# Fitting a helical minibinder to a TfoX domain protein

A lone phenylalanine sits in a loop of a binding site otherwise rich in methionine and arginine. The site belongs to the target, a TfoX N-terminal domain-containing protein from Actinomycetes.

Target sequence: MVDEALGARVRAALADHLAACGAGAGPGGSAVGEKRMFGGLAFLLDGRMAVVVSTRSGGLMVRVPIEDRGELLASAGVRPMQMRGSDMRGWVVVDTAELADDAVLRRWVAIGARTAASVPAR

Starting minibinder, 69 residues: MSKRELRKMYKEFERRKREFLRAVKKGKKVDKKVVDELIEFNLGYLKASDIYDAEVEDFIIALYLYLNA

Predicted complex (target, then binder):
């Protein structure tokens, strides 16, 4: 199940982030993308996931820099993304309650977008 | 683990990922047990490599979303 309202907010925040970064209306082929992926809505930059909206996760899944992960996990309502007791080192989940504040949502979308843009192509 | 063994594991990751995506594109329902095994395999690869691999993590995210569809 996908939270369409949150998805729309994330889409707007991502667009605003890219505009503010001087990507400058980036070429239409900048590969900003959305994919409905089974039980979620993934937002991608150049084919790399930046943020994912998933009701089952209880919040917004955000790609984060490995070196910043520990500091970011200390934020209110942020928890590790875990699979079978193992942490997904490049990901955190921001609880839905924290995202009611649009400034918080935009901050996390910016983190995910910047991180995705920095991932090496291979 | 040796670099040779890690390269073999990565090739197996690519093969299994391709098989899964092809099945999904054909509209085939993949057994949840098979998806669970794929998750375990990819987590094992990440542990054995002792390096961060964004592509493998992204595939694990896709498998997670599949289980929660």
């Amino acid at each position: 199940m996908v939270d369409e309202a949150l998805g729309a907010r994330v889409r707007a925040a991502l667009a605003d982030h890219l505009a503010a970064c001087g990507a400058g209306a980036g070429p239409g082929g900048s590969a900003v993308g959305e994919k409905r992926m089974f039980g979620g809505l993934a937002f991608l930059l150049d084919g790399r996931m930046a943020v994912v909206v998933s009701t089952r996760s209880g919040g917004l899944m955000v790609r984060v820099p490995i070196e910043d992960r520990g500091e970011l996990l200390a934020s209110a309502g942020v928890r590790p993304m875990q699979m079978r007791g193992s942490d997904m080192r490049g990901w955190v989940v921001v609880d839905t309650a924290e995202l009611a504040d649009d400034a918080v949502l935009r901050r996390w979308v910016a983190i995910g977008a910047r991180t995705a843009a920095s991932v090496p192509a291979r | 683990m040796s670099k040779r063994e890690l390269r073999k594991m990565y090739k197996e990751f690519e093969r299994r990922k391709r098989e899964f995506l092809r099945a999904v594109k054909k509209g085939k329902k993949v057994d949840k047990k098979v998806v669970d095994e794929l998750i375990e395999f990819n987590l094992g690869y990440l542990k054995a490599s002792d390096i961060y691999d964004a592509e493998v993590e992204d595939f694990i995210i896709a498998l997670y979303l599949y289980l929660n569809a």

All structures and effects on binding described here are computed, not measured.

In the starting complex, the binder's helix 3 lays I60, I61, Y64 and L65 across the target's methionines, while its acidic residues E57 and D58 make polar contacts. Helix 2 meets the target loop bearing M83 and R84. The target's phenylalanine, F38, touches binder residues V24, Y66 and A69. Each step makes one mutation in the binder and compares the result with the baseline, the best design so far.

## Helices 2 and 3 against the target's arginines

Step 1 makes I39->E in helix 2, and predicted binding is weaker. The isoleucine rests against target R84, and the glutamate keeps that contact while adding a salt bridge. Elsewhere, binder L65 loses its backbone hydrogen bond to target G39. Since R84 already pairs with the binder's D36 and E40, another carboxylate may bring more crowding of negative charge than useful attraction. I39 stays.

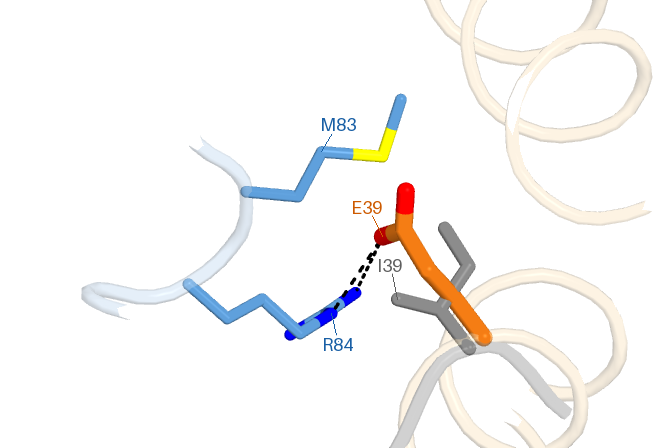
I39->E beside target M83 and R84, with the old side chain in gray, the new one in orange and target residues in blue. In every panel, a dashed line is a polar contact in that particular model; only those that persist from model to model count as bonds in the text.

Step 2, D58->F in helix 3, leaves the ranking about the same. The aspartate touches target M49 and forms a salt bridge with R63. Phenylalanine gives up the bridge and lies against target K35, M37 and M49. The binder also shifts, and its Y52 moves from target I66 toward R48 and V119. New packing may offset the lost charge pair, but the baseline keeps D58.

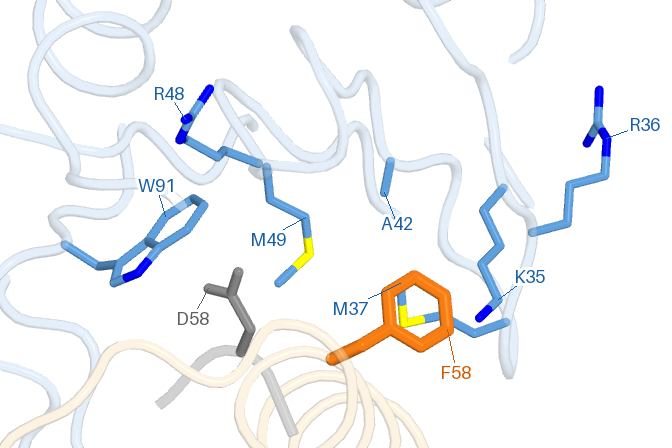
D58->F among target K35, M37, M49 and W91.

With V34->I in step 3, predicted binding hardly changes. Neither side chain at this helix 2 position stays in contact with the target, so the extra carbon appears to have nothing to add to the interface. Valine remains.

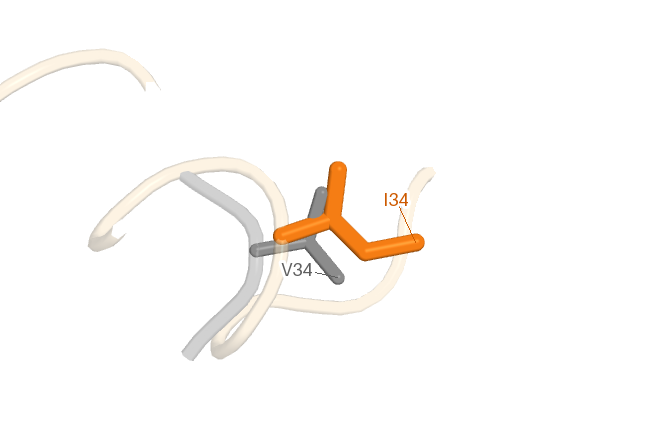
V34->I, with no target residue near enough to be drawn.

## Around the target's M88 and R89

Step 4 introduces I51->E in the loop before helix 3, and the modelled interface improves. Both side chains only graze target R89, but the surrounding contacts change. Binder Y52 and E57 now pack against R89, and binder D58 gains a hydrogen bond to target W91. In exchange, Y52 loses its hydrogen bond to target R63, and binder V24 and L65 part from target F38 and G40, respectively. A negative charge plausibly suits the neighbourhood of an arginine even without a direct salt bridge. E51 joins the baseline.

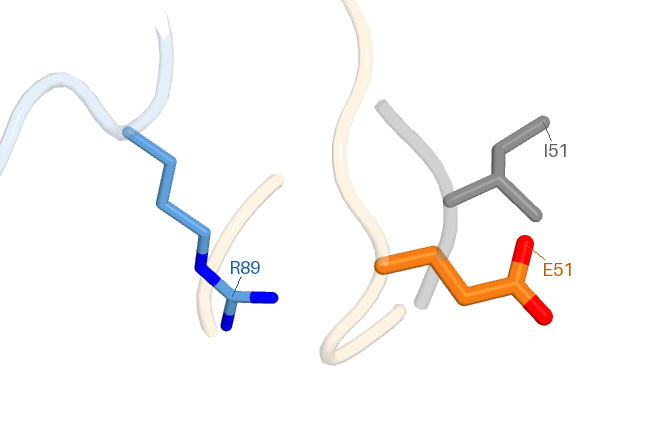
I51->E near target R89.

In step 5, I60->V ranks about level with the new baseline. Valine reaches target M83 and M88 just as isoleucine does, although binder Y52 slips off target R89. Flexible methionines can probably accommodate either branched side chain. The mutation is not kept.

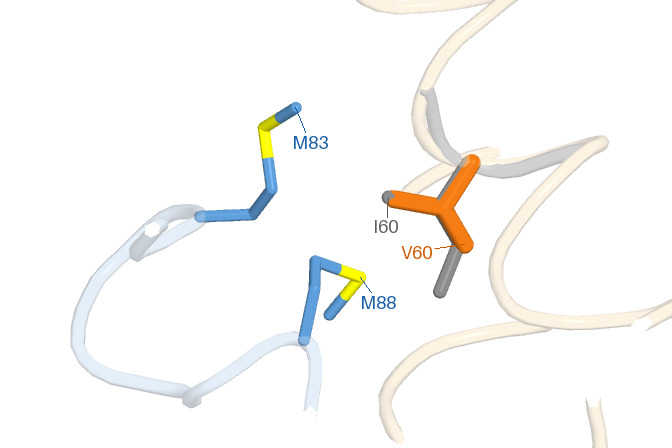
I60->V next to target M83 and M88.

E57->L, in step 6, is predicted to weaken binding greatly. The glutamate lies against target M88 and R89 and hydrogen-bonds to the backbone of R89 and G90. Leucine's side chain cannot accept hydrogen bonds and merely brushes target R63 and W91. Binder D58 and L65 also lose their hydrogen bonds, and new packing of helix 1 on target F38 does not make up the difference. E57 appears to anchor helix 3 to this loop, and it stays.

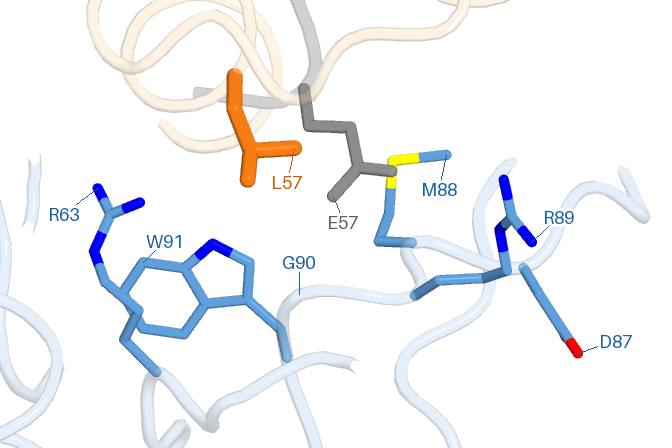
E57->L with target R63, M88, R89, G90 and W91.

## Helix 3 and the binder's tail

Step 7 changes the tail with N68->D, and predicted binding is stronger. The asparagine touches target R56 and hydrogen-bonds to it, whereas aspartate forms a salt bridge with R56 and rests against target G39. The side chains are nearly the same size, so the added charge is the likely source of the gain. The baseline now carries both E51 and D68.

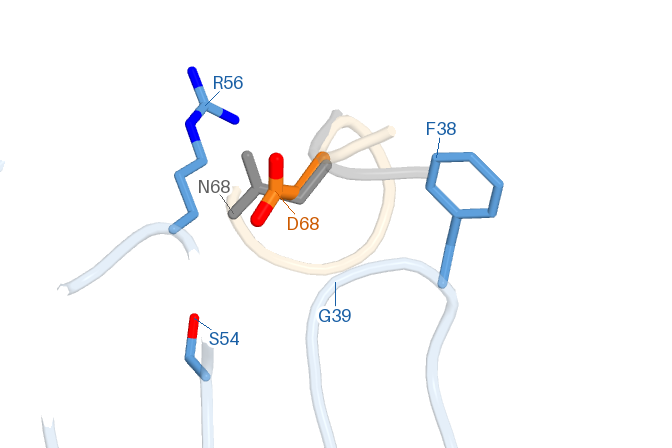
N68->D beside target F38, G39, S54 and R56.

Step 8 tries Y64->Q, with little effect on predicted binding. In this baseline the tyrosine contacts target R56 and M83 and hydrogen-bonds to R56. Glutamine keeps only the M83 contact, while binder I61 trades target M61 for M81. The aromatic ring seems dispensable, but removing it brings no advantage, and Y64 remains.

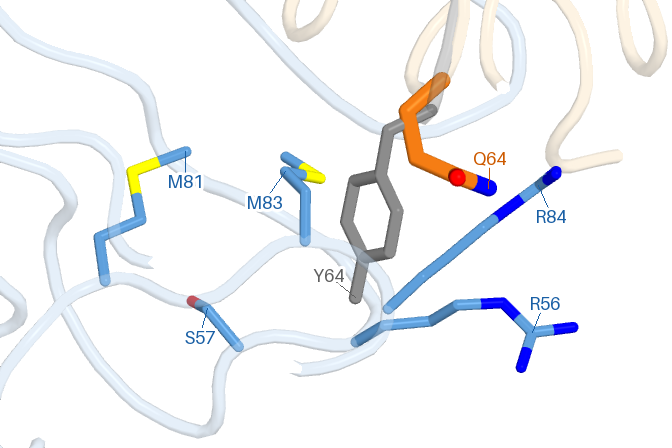
Y64->Q among target R56, M81 and M83.

After D58->Y in step 9, the modelled interface deteriorates sharply. The aspartate's salt bridge to target R63 and hydrogen bond to W91 disappear. Tyrosine instead packs against target K35, L44 and M49 and hydrogen-bonds to the backbone of G47. The binder shifts, and its D36, I39 and E40 lose their hold on target R84.

Both aromatic replacements at position 58 thus move the binder, yet phenylalanine is tolerated in step 2. The difference may lie in the hydroxyl, in the lost R84 contacts, or in the baseline, where D58 now also has the W91 bond to lose. Aspartate is retained.

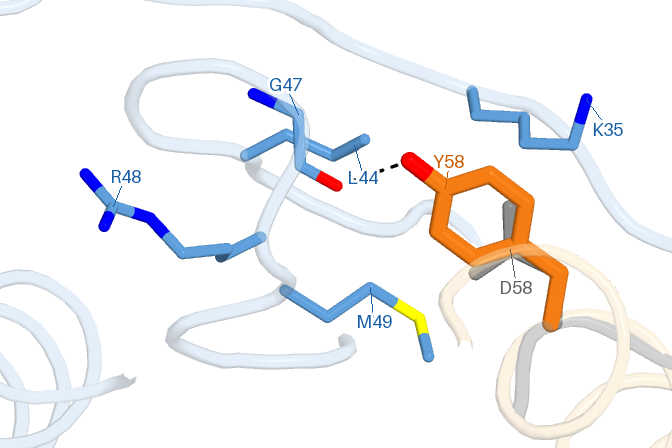
D58->Y with target K35, L44, G47 and M49, the old binder laid onto the new pose.

## Near the target's C terminus

Step 10 makes Y10->F in helix 1, and the design ranks worse. Either ring lies against target R122, so the contacts do not explain why losing the hydroxyl matters. The baseline keeps tyrosine.

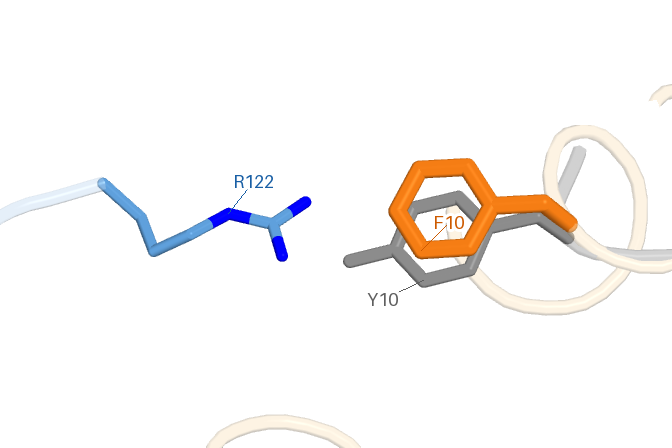
Y10->F next to target R122.

A54->I, in step 11, leaves predicted binding essentially unchanged. The alanine in helix 3 scarcely reaches target R63 and V119, while isoleucine packs against V119. Binder E55 and D58 gain salt bridges to target R48, and binder I61 loses contact with target M61. Added contacts need not add up to a better design, and A54 stays.

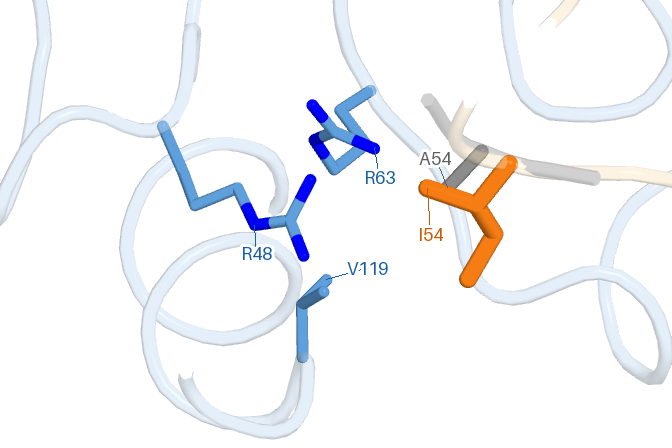
A54->I among target R48, R63 and V119.

## The methionine patch and its surroundings

In step 12, L65->H is predicted to weaken binding. The leucine nestles against target M37, G39 and V52, and its backbone hydrogen-bonds to that of G39. Histidine touches target M37 and M61 and hydrogen-bonds to S54, but loses the contacts with G39 and V52. A flat, polar ring probably fits this greasy spot less well than a branched hydrocarbon does. L65 is kept.

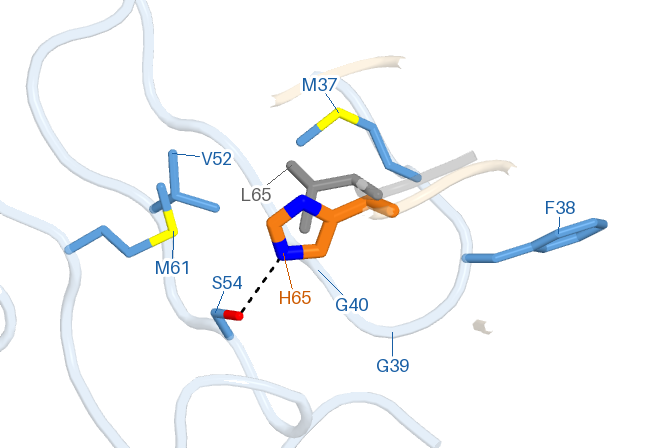
L65->H with target M37, G39, V52, S54 and M61.

Step 13 returns to the binder's loop with E51->Y, which ranks far worse. Tyrosine, like glutamate, only skims target R89, and binder I61 gains a contact with target M81. These contacts do not account for so large a drop. Glutamate does outrank both isoleucine and tyrosine here, which suggests a preference for negative charge over uncharged bulk. E51 remains in place.

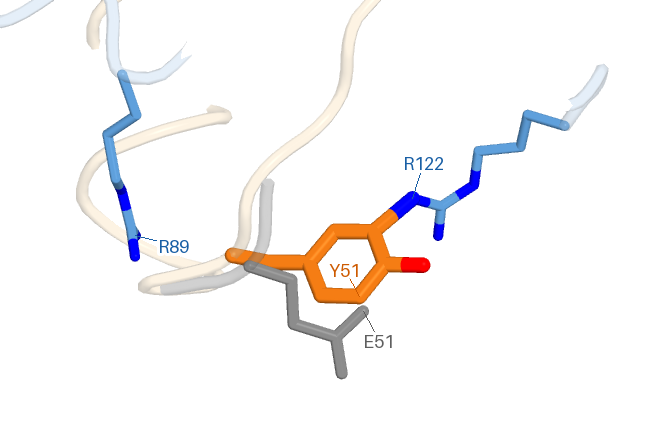
E51->Y near target R89 and R122.

With R16->Q in step 14, the design ranks better. Neither residue at this helix 1 position has a lasting contact with the target, so the interface offers no direct explanation. Removing a positive charge might suit an arginine-rich target, or it might ease repulsion within the binder's own very basic helix. Q16 is carried forward alongside E51 and D68.

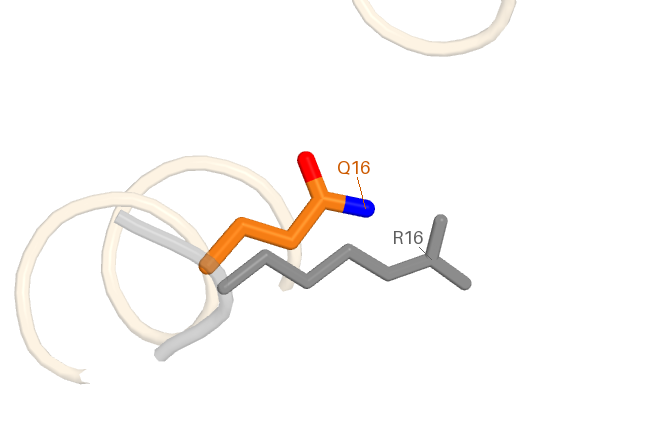
R16->Q, with no target residue close enough to appear.

Step 15 repeats Y64->Q on this baseline, and the ranking again holds about steady. As before, glutamine keeps the contact with target M83 and loses that with R56, and binder I61 swaps target M61 for M81. This time binder A69 also meets target F38. A similar result in two backgrounds supports reading position 64 as tolerant. Tyrosine stays.

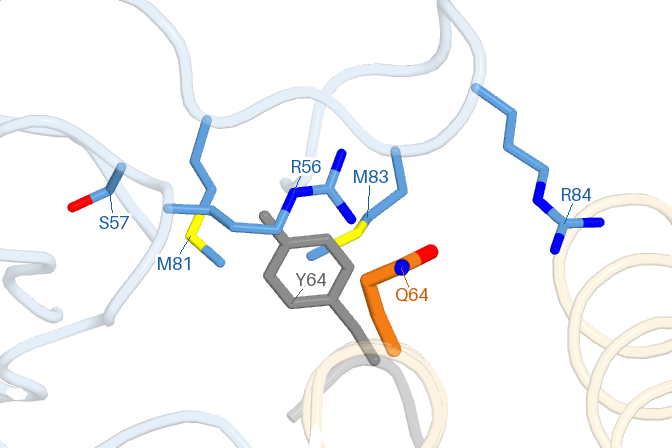
Y64->Q beside target R56, M81 and M83.

## The target loop from R84 to G90

Step 16 reverses a charge with E57->R, and predicted binding is much weaker. Arginine still lies against target M88 and R89, but it loses the hydrogen bonds to the backbone of R89 and G90 and brings a positive charge close to R89. The salt bridge from binder D50 to R89 also breaks. Because uncharged leucine also fares badly here, the missing backbone bonds are the likeliest shared cause, with repulsion a possible extra cost. E57 is retained.

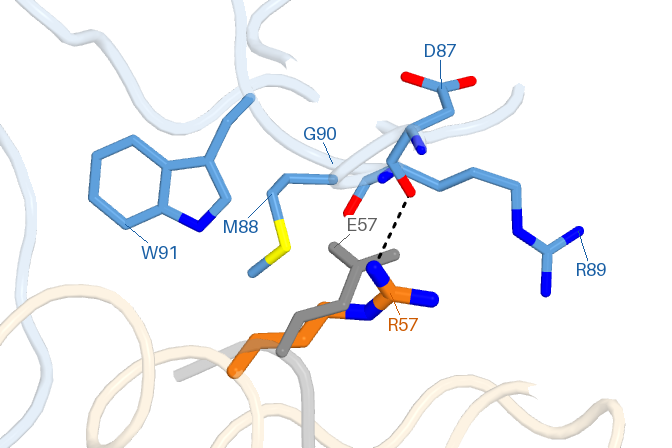
E57->R with target M88, R89, G90 and W91.

Step 17, E40->D in helix 2, makes no appreciable difference to the ranking. The shorter acid preserves the salt bridge with target R84, and binder D36 gains a backbone hydrogen bond with the same arginine. Either length of acidic side chain seems able to reach this flexible partner. The baseline keeps E40.

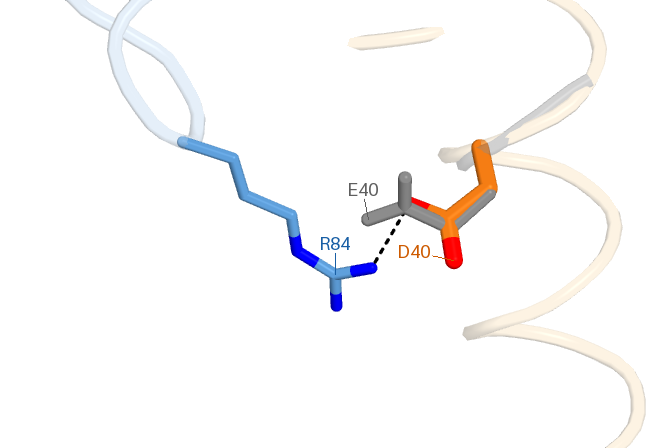
E40->D beside target R84.

## The whole interface

The best design combines R16->Q, I51->E and N68->D. It ranks far better than the start, and its interface is predicted with confidence.

Final sequence: MSKRELRKMYKEFERQKREFLRAVKKGKKVDKKVVDELIEFNLGYLKASDEYDAEVEDFIIALYLYLDA

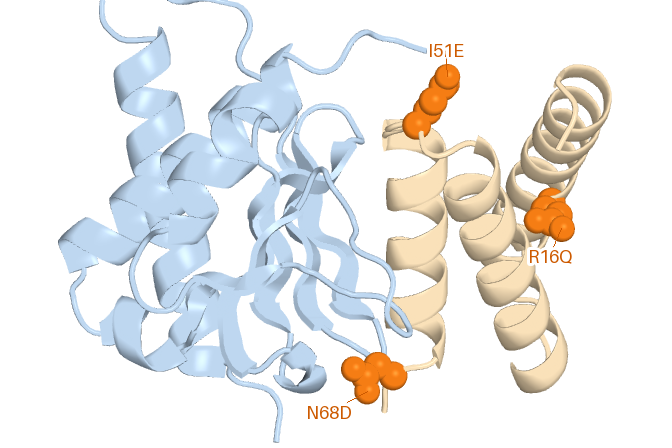
The final complex, with the target in pale blue, the binder in pale orange and the side chains that differ from the start as orange spheres.

The predictions favor a binder with a hydrophobic helix face bordered by acidic residues. Binder I60, I61 and L65 cover the target's methionine patch, with I61 also reaching target W91, though I61 itself is never varied. Leucine is preferred to histidine at position 65, while position 60 accepts valine and position 64 accepts glutamine.

Around that face, the clearest preferences are for glutamate at binder position 57, where it bonds to the backbone of target R89 and G90, and at position 51 nearby. Aspartate at binder position 68 pairs with target R56, and aspartate at 58 engages target R63 and W91. On helix 2, binder D36 and either acid at position 40 meet target R84, with isoleucine preferred to a further acid at 39. In helix 1, the predictions favor tyrosine at 10 and glutamine at 16, for reasons the contacts leave open.

The changes to avoid are those that remove the hydrogen bond acceptor at 57 or put uncharged bulk at 51. Aromatic rings at 58 are also a poor choice, since they shift the modelled binder and at best break even.